User: A tryptophan sits next to a cysteine in a surface loop of my target, a thioredoxin-dependent peroxiredoxin from Pseudomonadota. I have a minibinder for that site.

Target: MKTIEELELLKQGMIEQLPQDMLNIMESSLSDMLSKKLDSHALQYGDIAPNFSLLSTENQPINLYKLLENKPVVISFFRGSWCPFCVKELEHFENNLKLIQQEKNMHFIAISPQKSEISAQLKKEKSLSINILSDVENQVANKFGLVFTLPENVRELYKCLGAYLPDFNGDDSYKLPIPATYLIGQDKKIHFAYVNVNYMERADISALINSLD

Starting binder: MRERLRGLSPAERNRAIGEALAEGLEEGDEELAREAVEEMSEEELREMIEAARSENRANFGMMYPAYAPAFYYAEGNEDLLLEILEEELRRRQ

The predicted pose of the binder on its target:
């Protein structure tokens, strides 16, 4: 799959285009986040996935354990539509949706803290058919051990770049999920987990798909 | 404007363009803003126009960080920014 190459090109393009002072802030913030082991409580392979109900962009409640009665579920936790790495990953999942749903017989859902109307706009702009659920105040992400608070020293930079988080999430907590991809089996256990504090990196879909034997 | 850009790396050039655009919008100096926009590529113009019409400018800002401050400093002058961008794109056609 070519997602890793596309993400690396995106990363390189941002580095080449960032003024040095902005680049210093972003690199320092990422280094700080990596040093803090923010993923130390994240659910892992073999853990029981907690149940939840969240609303889709169509205001339909989606319940994890009910989905699992039918099929395994792929869950993608993403930061928001303001994050170009997240958007690229969602497009990649959309392009592989037939493989996931039809050939591997799995459900797919994406989860972020952003307001449902913003997720609906993303689906329209990118022609996405995937289910995107709104995790108000990161309640579900917190059960998965994924929540962190965006460091204060990058908040003004994010705002300058168009990512004022209260506008996307509807609250001023600055809490976000660590990007993560899970495959949950019908036994309610995690069969694949990719959690990476480095938000510019994403899981290989091939490894995900082949994790259920 | 072009003398200021001479000899700059691509990133330094784009930052100089973005700063001039933001300054022109903030201070109401339309000539400075138009001079800055004249130095943008057609691709950059099209992407910035699309972002100016959207409620979500973050993907543009992350991809073109040198130009993102223009939206921040254009508060209250957003219609002018869009007009200047669209006029320059039309002028090139």
């Amino acid at each position: 799959m070519k997602t890793i190459e596309e993400l690396e090109l995106l990363k390189q393009g941002m580095i080449e285009q960032l003024p040095q002072d902005m680049l210093n802030i972003m690199e320092s913030s990422l280094s700080d986040m990596l040093s803090k082991k923010l993923d130390s409580h994240a659910l892992q392979y073999g853990d029981i996935a907690p149940n939840f109900s969240l609303l889709s962009t169509e205001n339909q409640p989606i319940n994890l354990y009910k989905l699992l009665e039918n099929k395994p579920v792929v869950i993608s936790f993403f930061r928001g539509s303001w994050c170009p790495f997240c958007v690229k990953e969602l497009e990649h999942f959309e392009n592989n949706l037939k493989l996931i749903q039809q050939e591997k017989n799995m459900h797919f859902i994406a989860i972020s803290p952003q307001k449902s109307e913003i997720s609906a706009q993303l689906k329209k702009e990118k022609s996405l058919s995937i289910n995107i659920l709104s995790d108000v105040e990161n309640q579900v992400a917190n059960k998965f051990g994924l929540v962190f608070t965006l460091p204060e020293n990058v908040r003004e930079l994010y705002k300058c770049l168009g990512a004022y988080l209260p506008d996307f999430n509807g609250d001023d907590s600055y809490k976000l999920p660590i990007p993560a991809t899970y495959l949950i089996g019908q036994d309610k256990k995690i069969h694949f987990a990719y959690v990476n504090v480095n938000y510019m990196e994403r899981a290989d879909i091939s490894a995900l798909i082949n994790s259920l034997d | 404007m072009r003398e200021r850009l001479r000899g700059l790396s691509p990133a330094e050039r784009n930052r100089a363009i973005g700063e001039a655009l933001a300054e022109g919008l903030e201070e109401g100096d339309e000539e400075l803003a138009r001079e800055a926009v004249e130095e943008m590529s057609e691709e950059e113009l099209r992407e910035m126009i699309e972002a100016a019409r959207s409620e979500n400018r973050a993907n543009f800002g992350m991809m073109y960080p040198a130009y993102a401050p223009a939206f921040y400093y254009a508060e209250g002058n957003e219609d002018l920014l869009l007009e200047i961008l669209e006029e320059e794109l039309r002028r090139r056609q």

Reply: That residue is the target's Trp82. Every structure and binding effect here is predicted by computation, not measured. Each binder mutant is built on and compared with the reference, the best design so far.

User: What are M63K and A66S together likely to do to binding?

Reply: Likely diminish it greatly. Met63, in helix 4, rests against target Leu10, while Ala66, in helix 5, grazes target Gln17. The mutant has no reliable docking, and neither substitution can be blamed alone.

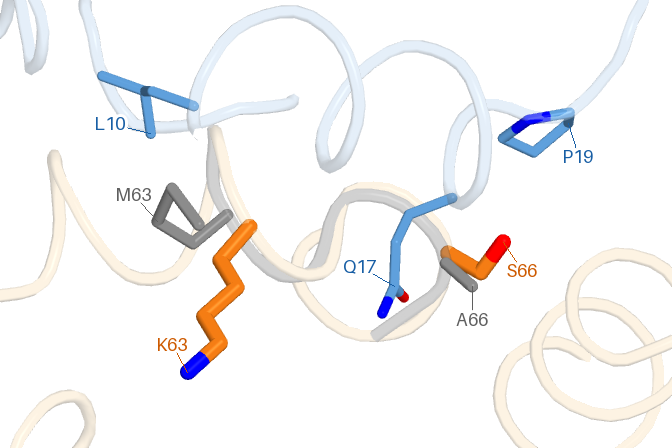
M63K and A66S overlaid on the reference pose near target Leu10 and Gln17, with old side chains gray, new ones orange and target residues blue. Dashes in these pictures mark polar contacts in a single prediction; only those that persist from model to model count as bonds in the text.

User: Determine whether binding rises after N56W with N59R.

Reply: No, it is predicted to fall. Both asparagines hydrogen-bond to target Ser81, Asn56 from a loop and Asn59 from helix 4. Larger side chains may not fit, though the uncertain pose cannot confirm that.

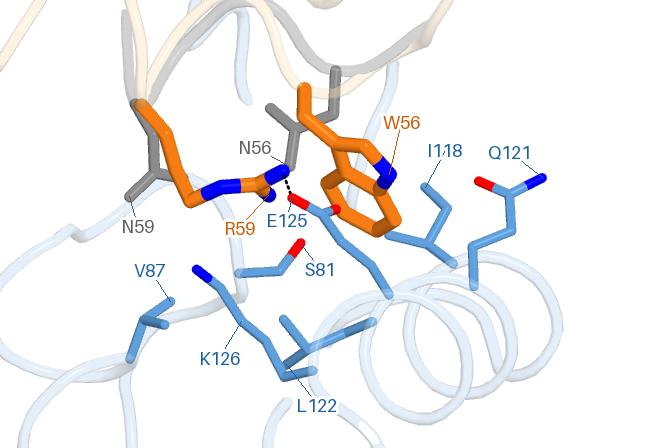
N56W and N59R near target Ser81, Val87 and Glu125.

User: Does R4E compromise recognition of the target?

Reply: No, predicted recognition is essentially unaffected. This loop position makes no lasting target contact with either charge.

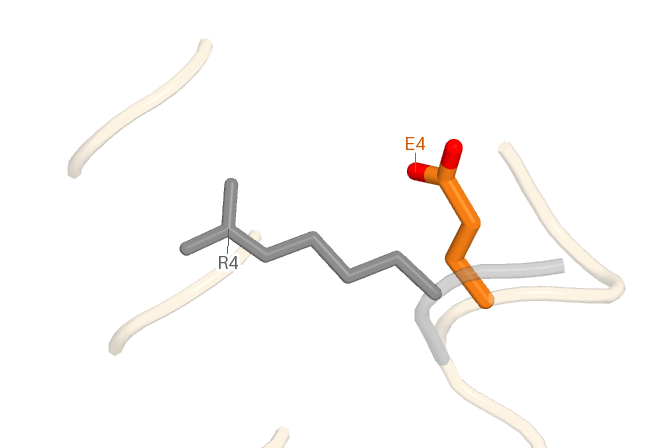
R4E, with no target residue close enough to draw.

User: How does M63L change affinity for the target?

Reply: Probably lowers it. Leucine is hydrophobic too, but its branched shape may not reproduce methionine's contact with target Leu10. The mutant's placement is uncertain.

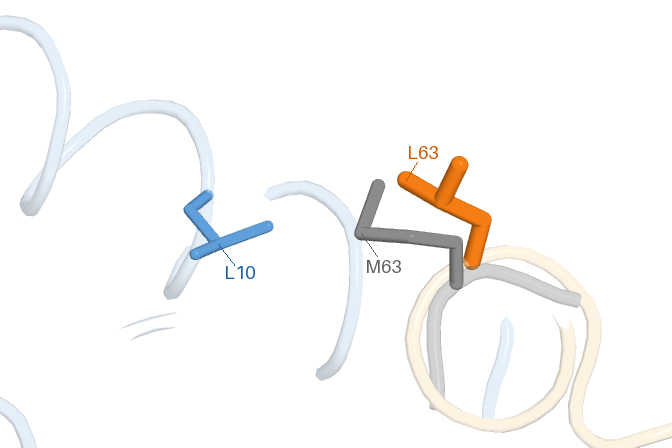
M63L overlaid on the reference pose beside target Leu10.

User: What are A11S and N56D likely to do to binding?

Reply: Likely diminish it. Ala11, in helix 1, only brushes target Glu16, whereas Asn56 bonds to target Ser81 and lies against Phe168. Aspartate keeps asparagine's size but loses its hydrogen-bond donor. That may matter, but the pose is unresolved and A11S could contribute.

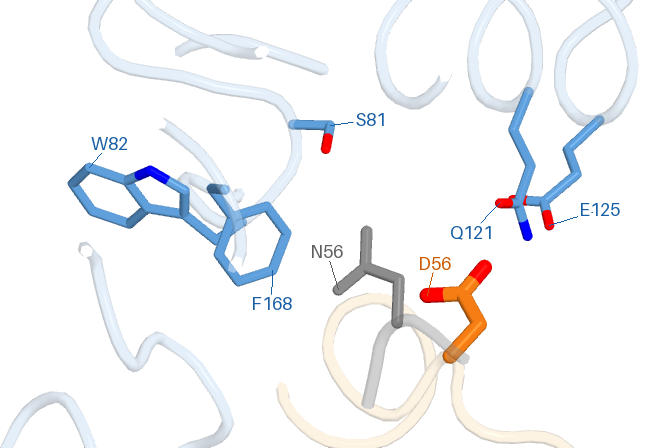
N56D near target Ser81, Glu125 and Phe168.

User: Determine whether binding rises after Y64E with P69F.

Reply: No, the prediction falls sharply. The loop's Tyr64 skims target Gln17, and Pro69 in helix 5 skims target Met22 and Cys160. These light contacts don't explain why the mutant fails to dock convincingly.

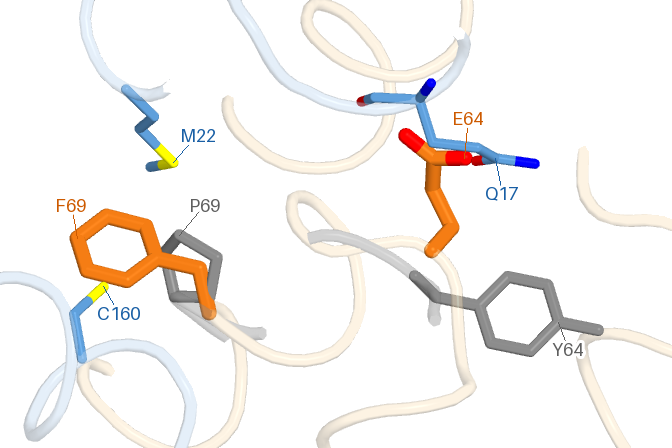
Y64E and P69F overlaid on the reference pose near target Gln17, Met22 and Cys160.

User: Does M62F with M63K compromise recognition?

Reply: No, predicted recognition improves greatly, and this becomes the reference. In helix 4, Met62 touches target Pro84 and Leu161. Phe62 keeps both and adds Met14, Met26, Trp82, Tyr158 and Ala163, apparently filling a hydrophobic pocket. Lys63 gives up target Leu10 and only grazes Gly13 and Gln17, while binder Arg57 gains a hydrogen bond to the target's Cys160 backbone. The ring is the plausible driver, though it is not tested alone.

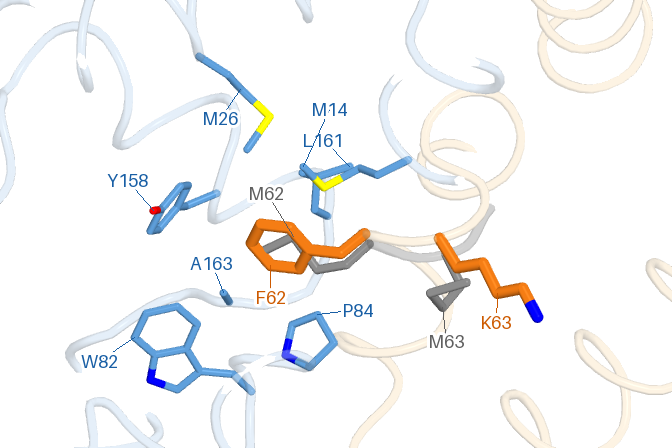
M62F and M63K with target Met26, Trp82, Pro84, Tyr158 and Leu161.

User: How do E55R and A68L change affinity?

Reply: Probably lower it substantially. Loop residue 55 trades a faint contact with target Glu125 for one with Gly162, and residue 68 in helix 5 still meets target Leu161. The binder shifts, making some new contacts but losing its Arg15 salt bridge to target Asp21 and its Ser54 hydrogen bond to target Glu125. Leucine's bulk may force the move, but so might the charge reversal.

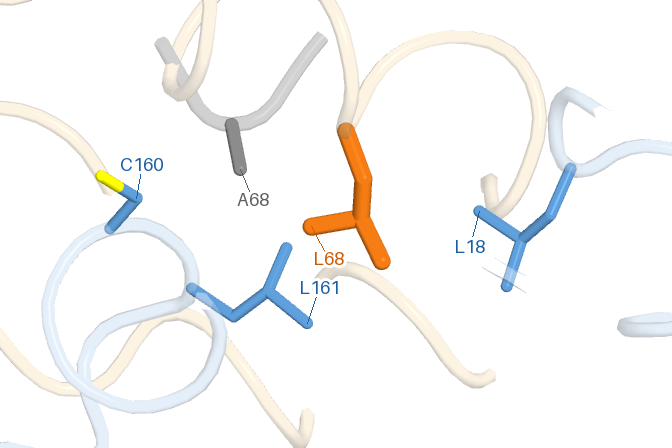
A68L near target Leu18, Cys160 and Leu161.

User: What are N14F and N56R likely to do to binding?

Reply: Likely diminish it greatly, with no dependable pose. Asn14, in helix 1, hydrogen-bonds to target Gln17, which phenylalanine's side chain cannot do. Arginine may also be too long to keep Asn56's bonds to target Ser81.

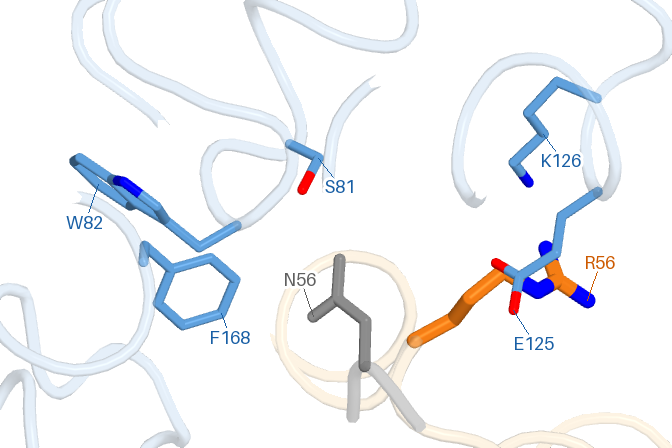
N56R overlaid on the reference pose near target Ser81, Trp82 and Phe168.

User: Determine whether binding rises after N59I.

Reply: Yes, it is predicted to rise, and the reference now carries Ile59. Isoleucine keeps the contact with target Pro84 but gives up the bond to the target's Ser81 backbone, and binder Asn56 also loses one bond to Ser81. A nonpolar side chain against the proline ring seems worth more than those bonds.

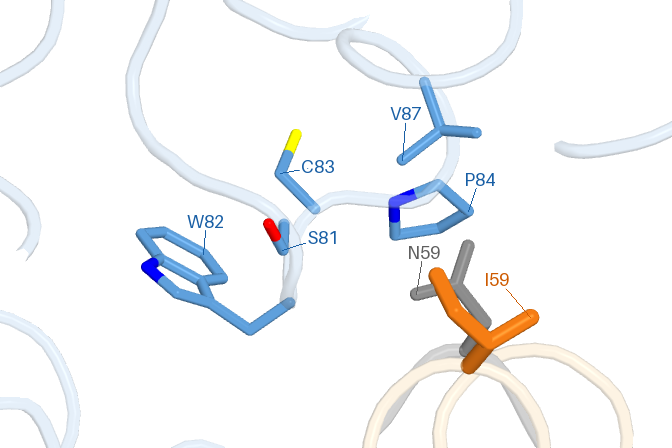
N59I near target Ser81, Pro84 and Val87.

User: Does E50A compromise recognition?

Reply: No, it is predicted to be about the same. Neither side chain at this helix 3 position steadily touches the target. Small contact gains elsewhere bring no clear benefit, so Glu50 stays.

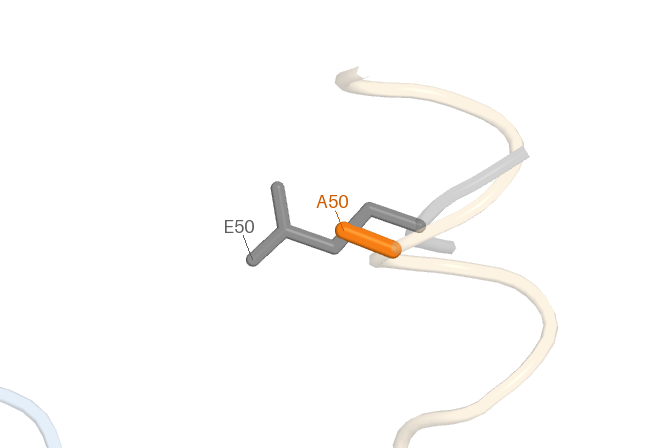
E50A, with no target residue within drawing range.

User: How do F62Y and A66L change affinity?

Reply: Probably lower it sharply, and the docking becomes uncertain. Tyrosine would bring a hydroxyl into Phe62's hydrophobic pocket, while leucine adds bulk where Ala66 brushes target Gln17. Either could be responsible.

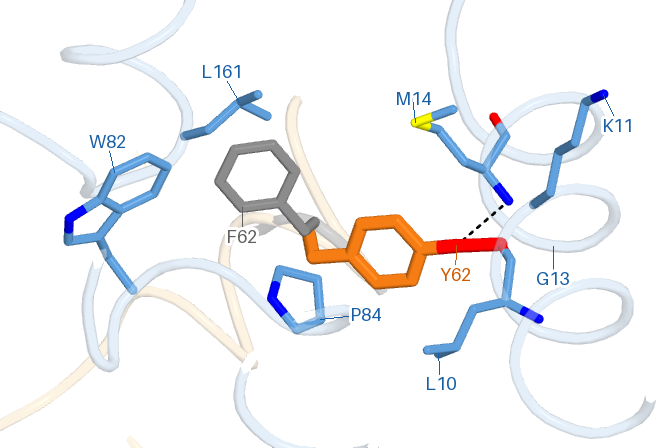
F62Y near target Met14, Trp82, Pro84 and Leu161.

User: What's P65Q likely to do to binding?

Reply: Likely diminish it greatly. Pro65, in helix 5, nestles against target Gln17 and Leu18. Glutamine keeps Leu18 and trades Gln17 for Leu161, while binder Arg57 loses its bond to target Cys160. Proline's compact, rigid ring may hold this segment in position.

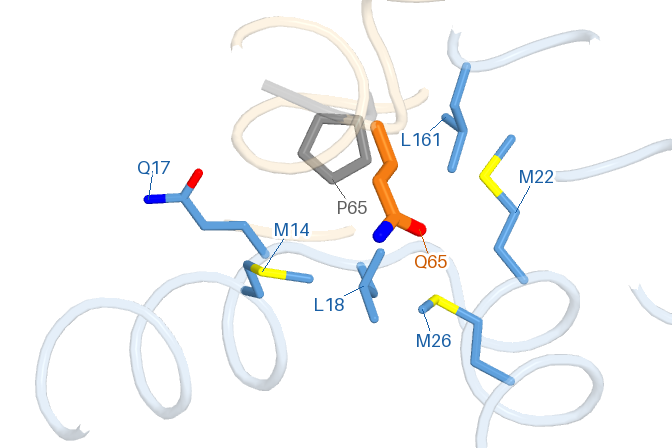
P65Q near target Gln17, Leu18 and Leu161.

User: Determine whether binding rises after A11H.

Reply: No, it is expected to fall. Alanine brushes target Glu16, and histidine adds only glancing contacts with Gln17 and Leu18. Binder Asn56 even regains a bond to target Ser81, so the contacts don't explain the decline.

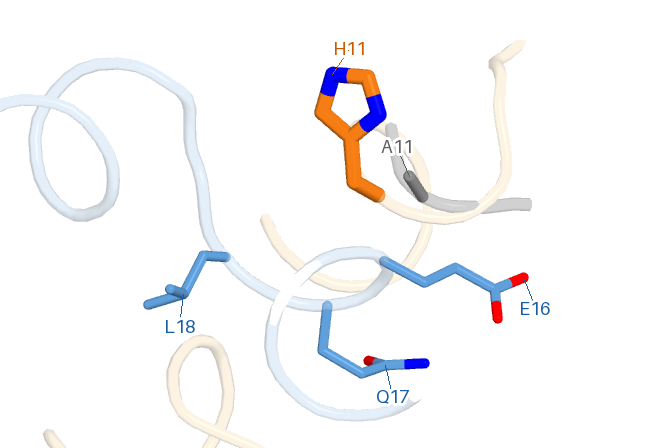
A11H near target Glu16, Gln17 and Leu18, with the old binder overlaid on the new pose.

User: Does P69E compromise recognition?

Reply: No, predicted recognition improves, and Glu69 joins the reference. Proline rests against target Cys160, whereas glutamate reaches Met22 as well, and binder Ala11 settles against target Gln17. No salt bridge appears, so the benefit may come from reach rather than charge.

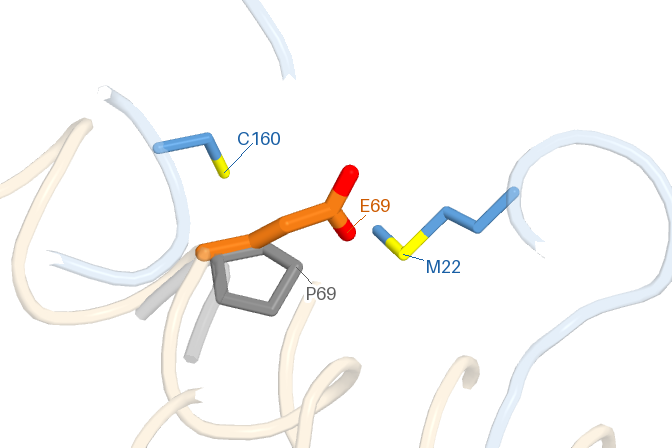
P69E beside target Met22 and Cys160.

User: How does N56Y change affinity?

Reply: Probably lowers it greatly. Asn56 bonds to the target's Ser81 backbone and touches Phe168, but with tyrosine no trustworthy pose emerges. This single substitution suggests the spot needs a small polar side chain, consistent with the paired mutants here.

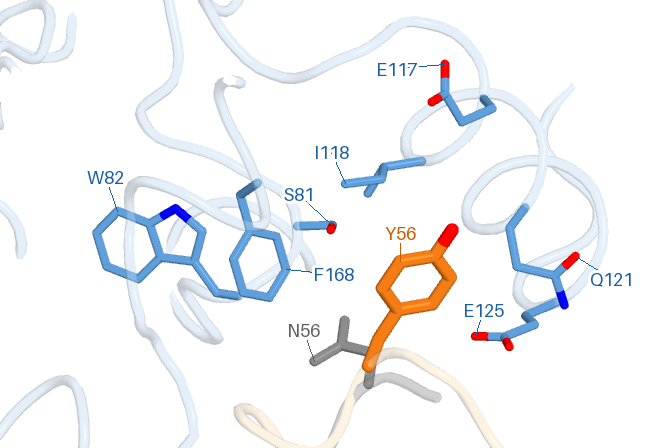
N56Y near target Ser81, Trp82 and Phe168.

User: Which design is best overall?

Reply: The one carrying N59I, M62F, M63K and P69E. It has a confidently modelled interface and is predicted to bind far better than the start.

Final binder: MRERLRGLSPAERNRAIGEALAEGLEEGDEELAREAVEEMSEEELREMIEAARSENRAIFGFKYPAYAEAFYYAEGNEDLLLEILEEELRRRQ

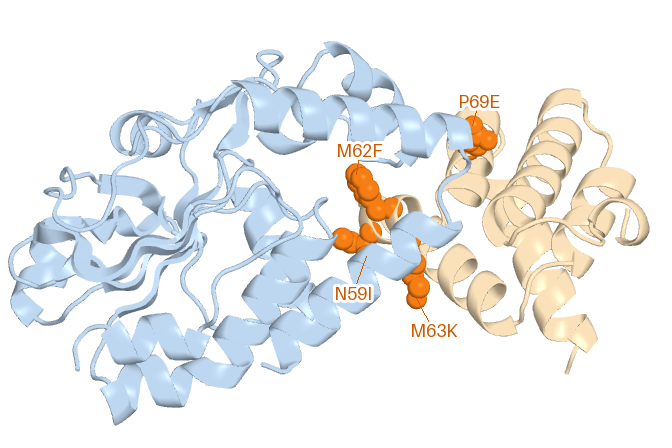
The final complex, with the target pale blue, the binder pale orange and side chains that differ from the start as orange spheres.

User: What does this target want from a binder?

Reply: The predictions favor a hydrophobic center: Phe62 in the pocket lined by target Met26, Trp82, Pro84, Tyr158, Leu161 and Ala163, with Ile59 against target Pro84 and a small Ala58 beside target Trp82. In helix 5, they favor a rigid Pro65 against target Gln17 and Leu18, and a longer Glu69 reaching target Met22 and Cys160.

Polar contacts complete the modelled interface. Binder Asn56 and Arg57 bond to the backbones of target Ser81 and Cys160, respectively. Binder Asn14 pairs with target Gln17, Arg15 with target Asp21, and Tyr72 with target Glu156.

The predictions argue against replacing the binder's Asn56 or Pro65, or putting histidine at 11. Tyrosine at 62 and leucine at 66 or 68 are also suspect, though they appear only in paired substitutions.